Edits to an antibody Fv modelled against ribosomal silencing factor RsfS

The target was ribosomal silencing factor RsfS from Bacteroidales: MVVKKIENKLSQIMVEIAIKGMQDKKAKDITTIDLRNVEGSLFDYYVICTGNSPSHVDTISEAVDLEIKKSTGINPKKVEGLQNCQWVLLDYFDVIVHVMLEETRDFYKIEQMWKDAPQKHLENIE

The starting Fv, numbered sequentially along each chain, was: VH: DVQLQESGPSLVKPSQTLSLTCSVTGDSITLGFWSWIRKFPGNRLEYMGYVAIGGLAGYNPSLKSRISITRDTSKNQYYLDLNSVTTEDTATYYCANLKKNYWGQGTLVTVSA VL: DIVLTQSPATLSVTPGNSVSLSCRASQSVGSDLHWYQQKSHESPRLLIKAASTRLSGIPSRFSGSGSGTDFTLSINSVETEDFGMYFCQQSYPFPYTFGGGTKLEIK

Backbone model:
Amino acid sequence: MVVKKIENKLSQIMVEIAIKGMQDKKAKDITTIDLRNVEGSLFDYYVICTGNSPSHVDTISEAVDLEIKKSTGINPKKVEGLQNCQWVLLDYFDVIVHVMLEETRDFYKIEQMWKDAPQKHLENIE
Amino acid sequence: DVQLQESGPSLVKPSQTLSLTCSVTGDSITLGFWSWIRKFPGNRLEYMGYVAIGGLAGYNPSLKSRISITRDTSKNQYYLDLNSVTTEDTATYYCANLKKNYWGQGTLVTVSA
Amino acid sequence: DIVLTQSPATLSVTPGNSVSLSCRASQSVGSDLHWYQQKSHESPRLLIKAASTRLSGIPSRFSGSGSGTDFTLSINSVETEDFGMYFCQQSYPFPYTFGGGTKLEIK
């Protein structure tokens, strides 16, 4: 009970910190997907956002990494996609961060795959 | 040209694990959703699951306790493991990337004592 | 899971005539419905994506229509190479599902 409550709170906090990093670098279309009630899921959340260019995707990815490190001391278990920045994944164990080019996100449509899980779509920051 | 090629045993005994390899040439498996799909006798198709960036996988709930889909990006291959097979798992198995319209030739796997 | 129901199960046609194949979804899939042809001993061949977009290289006699729950694949003036199985497939949401298929055969 107590251990599970602590783990749930940490993943929710990590989602908020990832969103802050994304917003600080003006990522667009920030979306969270709550996977906690999806049968067989090993993850609590996806956090997805859009960058305008490969360099913007790289910048957002760095900001998320730095913000989480600063706030929690946690490094990602795995980072993929930095070579071309079409789709960067940062794996924070229970929270998976996706930073994608708009055309890559539109092509793969990962939030449609999980439409039956609760989703939050944040307003873009100007 | 992109080519997907299934390989593995054509005959598996009940209760064993069915293991298949998809070898991909002409494109990298790093991006996208790399899938396994099977066709049963009688022409019924079933989407089994995928592996994607970071090794993230998604499985058809009908198979979730028996299926594992993994990848090796250094070999540009991805894999199917289906545990505890029965004769009902006899099918032609395809590797595929539906978004990019890539399909392998398919490999018939028979589950028989 | 979304059930895709294809009808008829078998369709016999004389070459030169036109046919329509139906696919009905148990709930809305928007336009995320795709049509495949599969001939004996071949891999599925994508004909129509997103309900109505014909792929490059697919003859213009093939067309798709519909949205939501009701979809149609039309073949105008069937040719002998068109005989085989036809499947619909949805990609909204996971898991993706296929219809039971329609067999198009010579009358």

All structures and binding outcomes described here came from computation, and none was measured in an experiment.

In step 1, light-chain P93K gave a predicted gain over the starting design. The proline, in CDR-L3, had only grazed target M113 and D116, whereas the lysine formed a salt bridge with D116. A long, positively charged side chain appeared to make use of an acid that proline could not engage. This variant became the current lead.

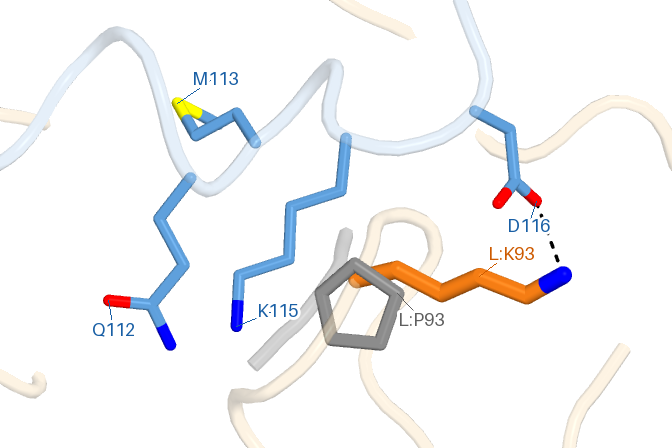
Light-chain P93K is shown with target Q112, M113, K115 and D116, with the old side chain gray, the new one orange and target residues blue. Throughout, dashed lines are the polar contacts of just the one model drawn; only those that persist from model to model count as bonds in the text.

Step 2 combined heavy-chain Y50R and K99R with light-chain Y92A and was computed to be strongly unfavorable. In the current lead, heavy-chain Y50 had rested against target M113, heavy-chain K99 had contacted target F107 and hydrogen-bonded to its backbone, and light-chain Y92 had lain against target K115. The variant could not be placed reliably on the target. Losing the aromatic rings may have mattered, but no single edit could be blamed.

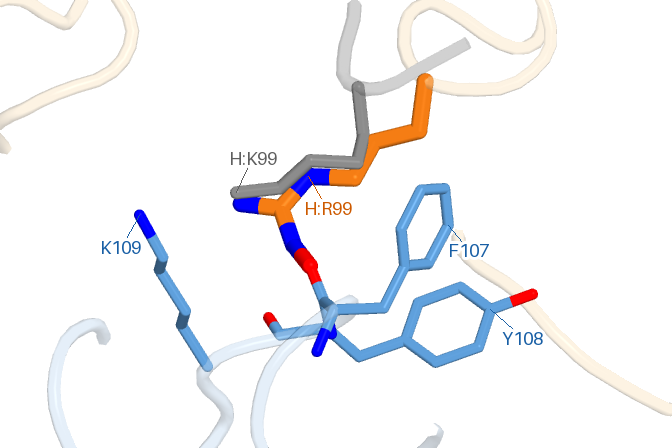
Heavy-chain K99R is shown beside target F107, Y108 and K109.

Heavy-chain I53V, in step 3, made a poorer predicted binder. The CDR-H2 isoleucine had packed against E80, W87 and L89 on the target's strands. Valine, shorter by one carbon, kept W87 and L89 but no longer reached E80, which suggested that it filled the site less completely.

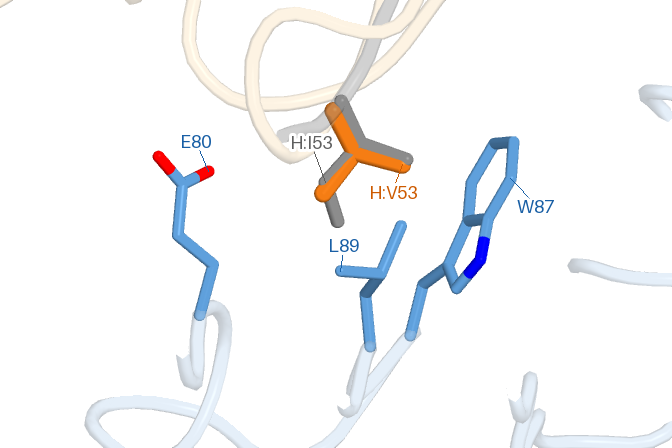
Heavy-chain I53V is shown with target E80, W87 and L89.

In step 4, light-chain D32Y outperformed the current lead in silico. The CDR-L1 aspartate had made a hydrogen bond to target Q112, while the tyrosine packed against both Q112 and K109. Its broad ring probably covered more of these long side chains than a small acid could. The edit was carried forward alongside light-chain P93K.

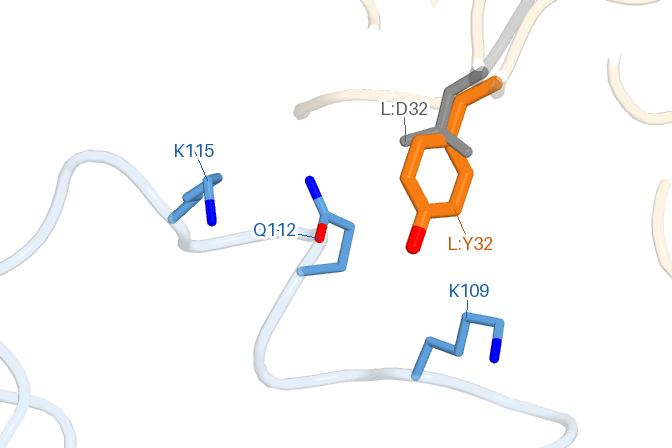
Light-chain D32Y is shown near target K109, Q112 and K115.

Step 5 introduced heavy-chain G54N, with a large predicted loss. The backbone of this CDR-H2 glycine had hydrogen-bonded to target K78 and E80, and with asparagine no dependable binding arrangement emerged. Glycine permits close approach and backbone angles that other residues adopt less easily, so a side chain here may have crowded the target or bent the loop.

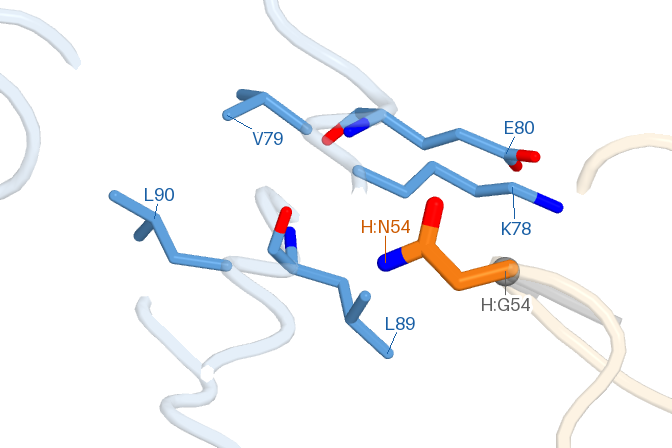
Heavy-chain G54N is overlaid on the earlier design's pose, with target K78, V79, E80, L89 and L90.

Heavy-chain I53L and G54T, together with light-chain Y32M, underperformed severely in silico in step 6, and the model of the complex was uncertain. The edits altered the residue packed against target E80, W87 and L89, the adjacent glycine, and the ring lying against target K109 and Q112. The result was consistent with a need for glycine at heavy-chain position 54, although the other edits could also have contributed.

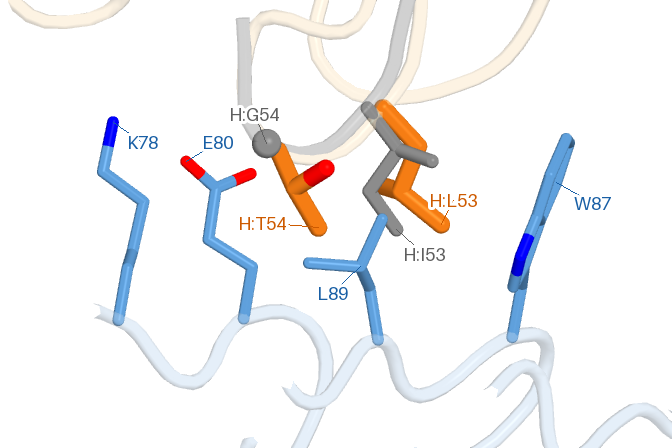
Heavy-chain I53L and G54T are superimposed on the earlier design's pose, near target K78, E80, W87 and L89.

For step 7, heavy-chain L56F was computed to be highly unfavorable. The CDR-H2 leucine had sat among target F43, Y46, L89 and I96. Phenylalanine lost Y46, kept the others and came against the acidic D91. Elsewhere, light-chain F94 lost its backbone hydrogen bond to target M113 and its packing against W114. The larger, flat side chain seemed to fit this hydrophobic patch badly enough to shift the Fv.

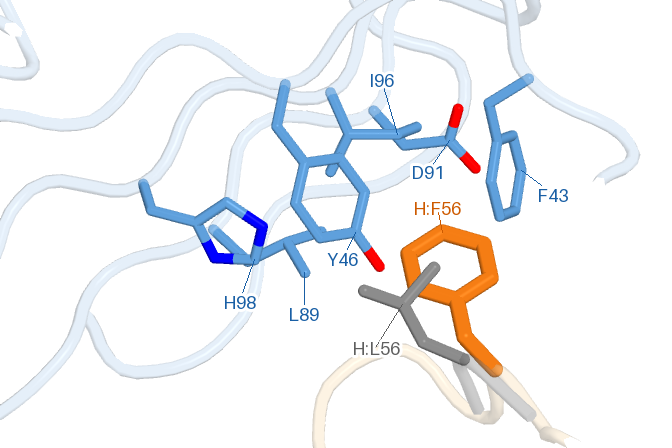
Heavy-chain L56F is shown among target F43, Y46, L89, D91, I96 and H98.

Step 8, heavy-chain I53F, produced a predicted loss. The ring retained the isoleucine's contacts with target E80, W87 and L89 and added G81, but heavy-chain L31 parted from target Q86. Since valine had also fared worse, the site appeared to select for the size and shape of isoleucine rather than for hydrophobicity alone.

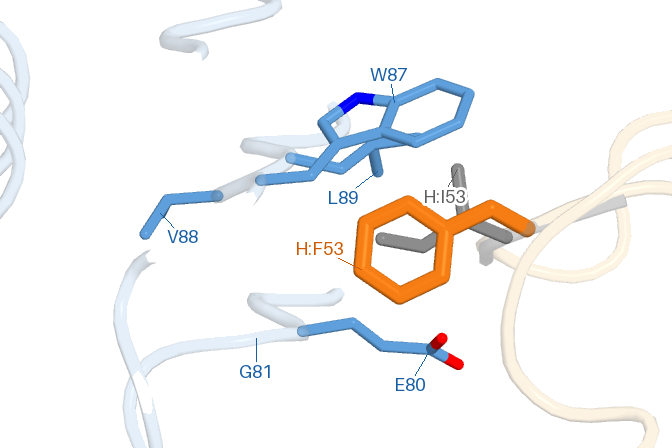
Heavy-chain I53F is shown with target E80, G81, W87, V88 and L89.

In step 9, heavy-chain L31I, A52E and N101G together left predicted binding about the same. In CDR-H1, I31 kept the leucine's contact with target W87 but not with Q86. E52 hydrogen-bonded to target Y46, where alanine had made no persistent contact, and position 101 did not engage the target before or after. Meanwhile heavy-chain L56 lost Y46, and heavy-chain R71 came near the similarly charged target K78. Gains and losses may have cancelled, and the edits were not kept.

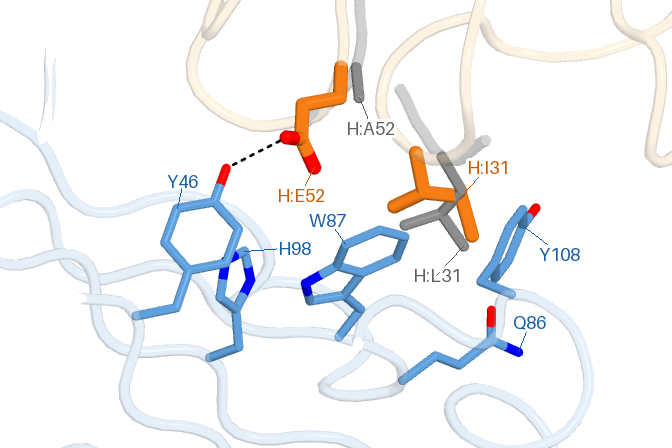
Heavy-chain L31I and A52E are shown with target Y46, Q86, W87, H98 and Y108.

With heavy-chain F33T, step 10 yielded a much poorer predicted binder. The CDR-H1 phenylalanine had contacted target W87, Y108, I110 and M113, bridging a strand and the helical region. The threonine variant had no well-defined position on the target, probably because a small polar side chain could not fill this hydrophobic space.

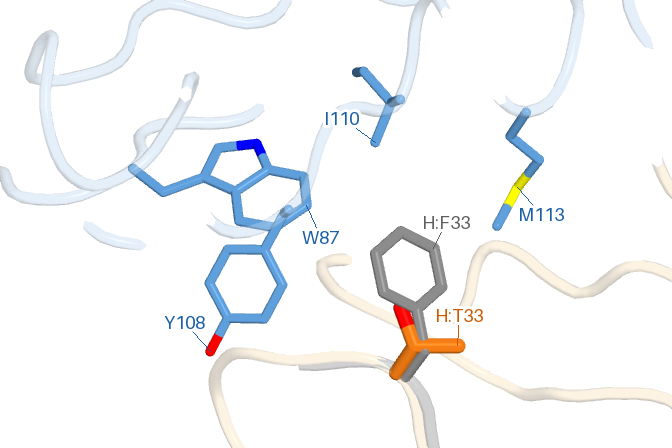
Heavy-chain F33T is overlaid on the earlier design's pose, with target W87, Y108, I110 and M113.

Step 11 joined heavy-chain Y50N and L56F to light-chain Y32T, and the variant underperformed in silico. Heavy-chain N50 gave up the tyrosine's contact with target M113, and F56 again missed target Y46. Light-chain T32 lost target K109 and only brushed Q112. Light-chain Y92 and F94 lost their backbone hydrogen bonds to target Q112 and M113, respectively, and F94 left W114. The contacts did not explain why this combination suffered less than L56F alone.

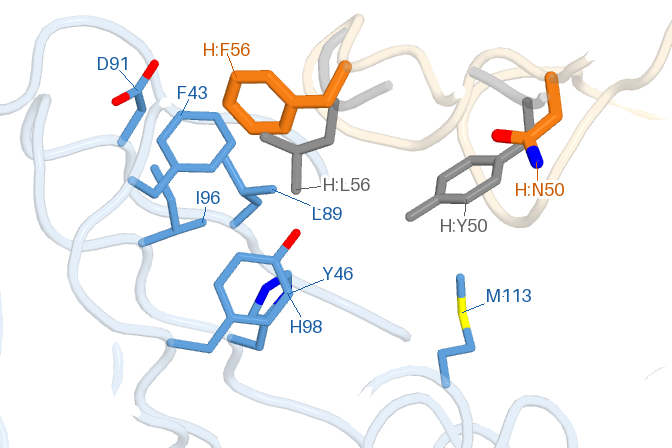
Heavy-chain L56F and Y50N are shown with target F43, Y46, L89, I96 and M113.

Step 12 applied heavy-chain A52E alone and was computed to be roughly neutral. The glutamate again hydrogen-bonded to target Y46, and heavy-chain P61 picked up a contact with target E39. However, heavy-chain L56 lost Y46, heavy-chain L31 lost target Q86, and heavy-chain R71 approached target K78. The new hydrogen bond apparently came at the expense of existing packing, and the current lead was retained.

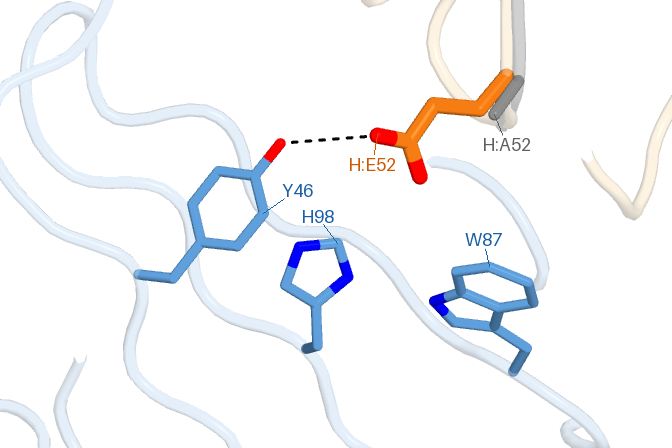
Heavy-chain A52E is shown beside target Y46, W87 and H98.

In step 13, heavy-chain L31I with light-chain V29I and S91D gave a better predicted binder. Heavy-chain I31 stayed on target W87 and exchanged Q86 for Y108, placing an aliphatic side chain against aromatic ones. Light-chain position 29 had no lasting target contact in either form, and D91 lost the serine's marginal touch on target Q112. Heavy-chain R71 again lay near target K78. The Y108 contact was a plausible source of the gain, but I31 had not made it in step 9, and the light-chain edits might have acted indirectly. All three edits passed into the current lead.

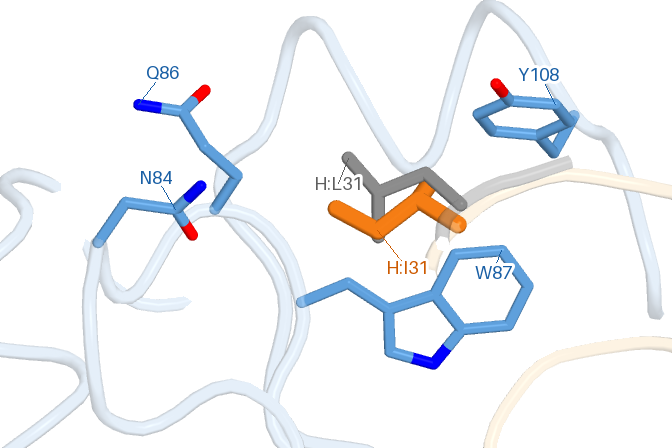
Heavy-chain L31I is shown with target N84, Q86, W87 and Y108.

Heavy-chain I53R, in step 14, brought a large predicted loss. Isoleucine had packed against target E80, W87 and L89, while the arginine variant could not be modelled in place with any certainty. Although E80 offered an opposite charge, a long, charged side chain was probably a poor match for the space beside W87 and L89.

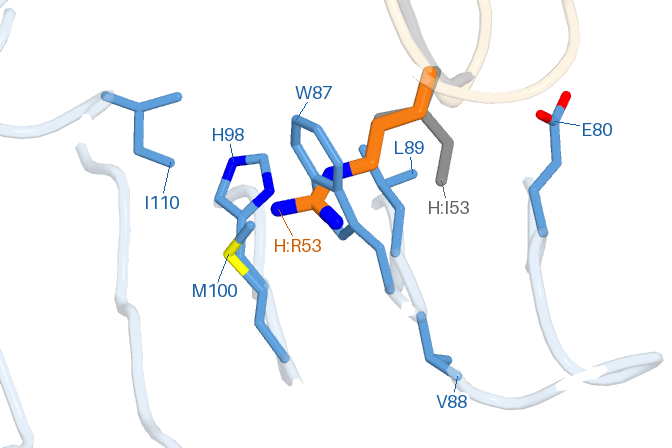
Heavy-chain I53R is superimposed on the earlier design's pose, with target E80, W87, L89, H98 and I110.

In step 15, light-chain K93Y was computed to be markedly unfavorable. The tyrosine lay against target K115, giving up the lysine's packing and salt bridge with D116. Neighbouring light-chain F94 lost both its backbone hydrogen bond and its packing with target M113, and heavy-chain L56 lost target I96. The starting proline had supported those contacts without a salt bridge, so the bulky ring probably disturbed the fit beyond simply removing a charge.

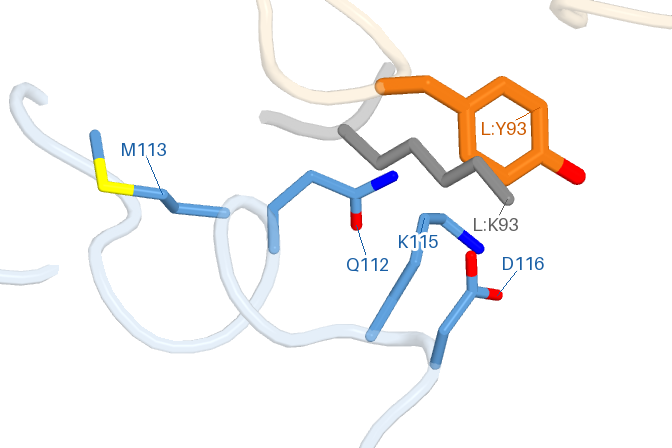
Light-chain K93Y is shown with target Q112, M113, K115 and D116.

The best design overall was that of step 13, carrying heavy-chain L31I and light-chain V29I, D32Y, S91D and P93K. It was a far better predicted binder than the starting Fv, and its interface was modelled with confidence. Its sequence was: VH: DVQLQESGPSLVKPSQTLSLTCSVTGDSITIGFWSWIRKFPGNRLEYMGYVAIGGLAGYNPSLKSRISITRDTSKNQYYLDLNSVTTEDTATYYCANLKKNYWGQGTLVTVSA VL: DIVLTQSPATLSVTPGNSVSLSCRASQSIGSYLHWYQQKSHESPRLLIKAASTRLSGIPSRFSGSGSGTDFTLSINSVETEDFGMYFCQQDYKFPYTFGGGTKLEIK

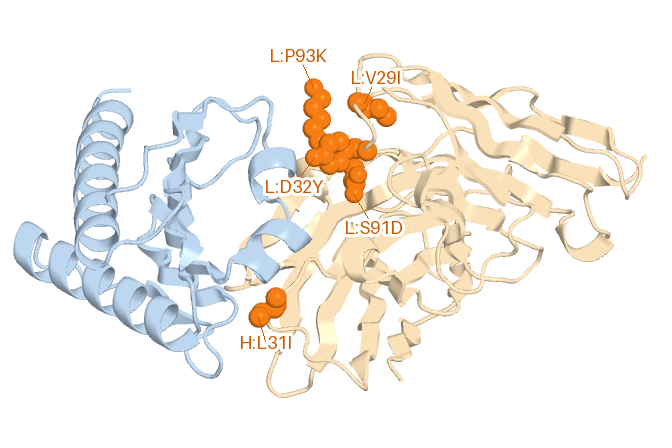
The whole final complex is shown with the target pale blue, the binder pale orange and the side chains that differ from the start as orange spheres.

Overall, the predictions favored closely fitted hydrophobic side chains from the heavy chain: F33 against target W87, Y108, I110 and M113, I53 against E80, W87 and L89, and L56 against F43, Y46, L89 and I96. They also favored glycine at heavy-chain position 54, whose backbone bonded to target K78 and E80. From the light chain, they favored a tyrosine at position 32 beside target Q112 and a lysine at position 93 paired with target D116.

Other contacts of the best design were not tested in isolation. Heavy-chain I31, Y50, K99 and K100 covered the target's W87, F107, Y108 and M113, and heavy-chain framework residues K64 and R71 formed salt bridges with target E39 and E80. Light-chain Y92 and F94 held the target's Q112 to K115 stretch through packing and backbone hydrogen bonds, and the F94 bond to M113 was lost in several poorer predicted binders.

The predictions argued against a small polar residue at heavy-chain position 33, a smaller, aromatic or charged one at 53, a side chain at 54, and bulky rings at heavy-chain 56 or light-chain 93. An added hydrogen bond to target Y46, accompanied by lost packing, offered no predicted advantage.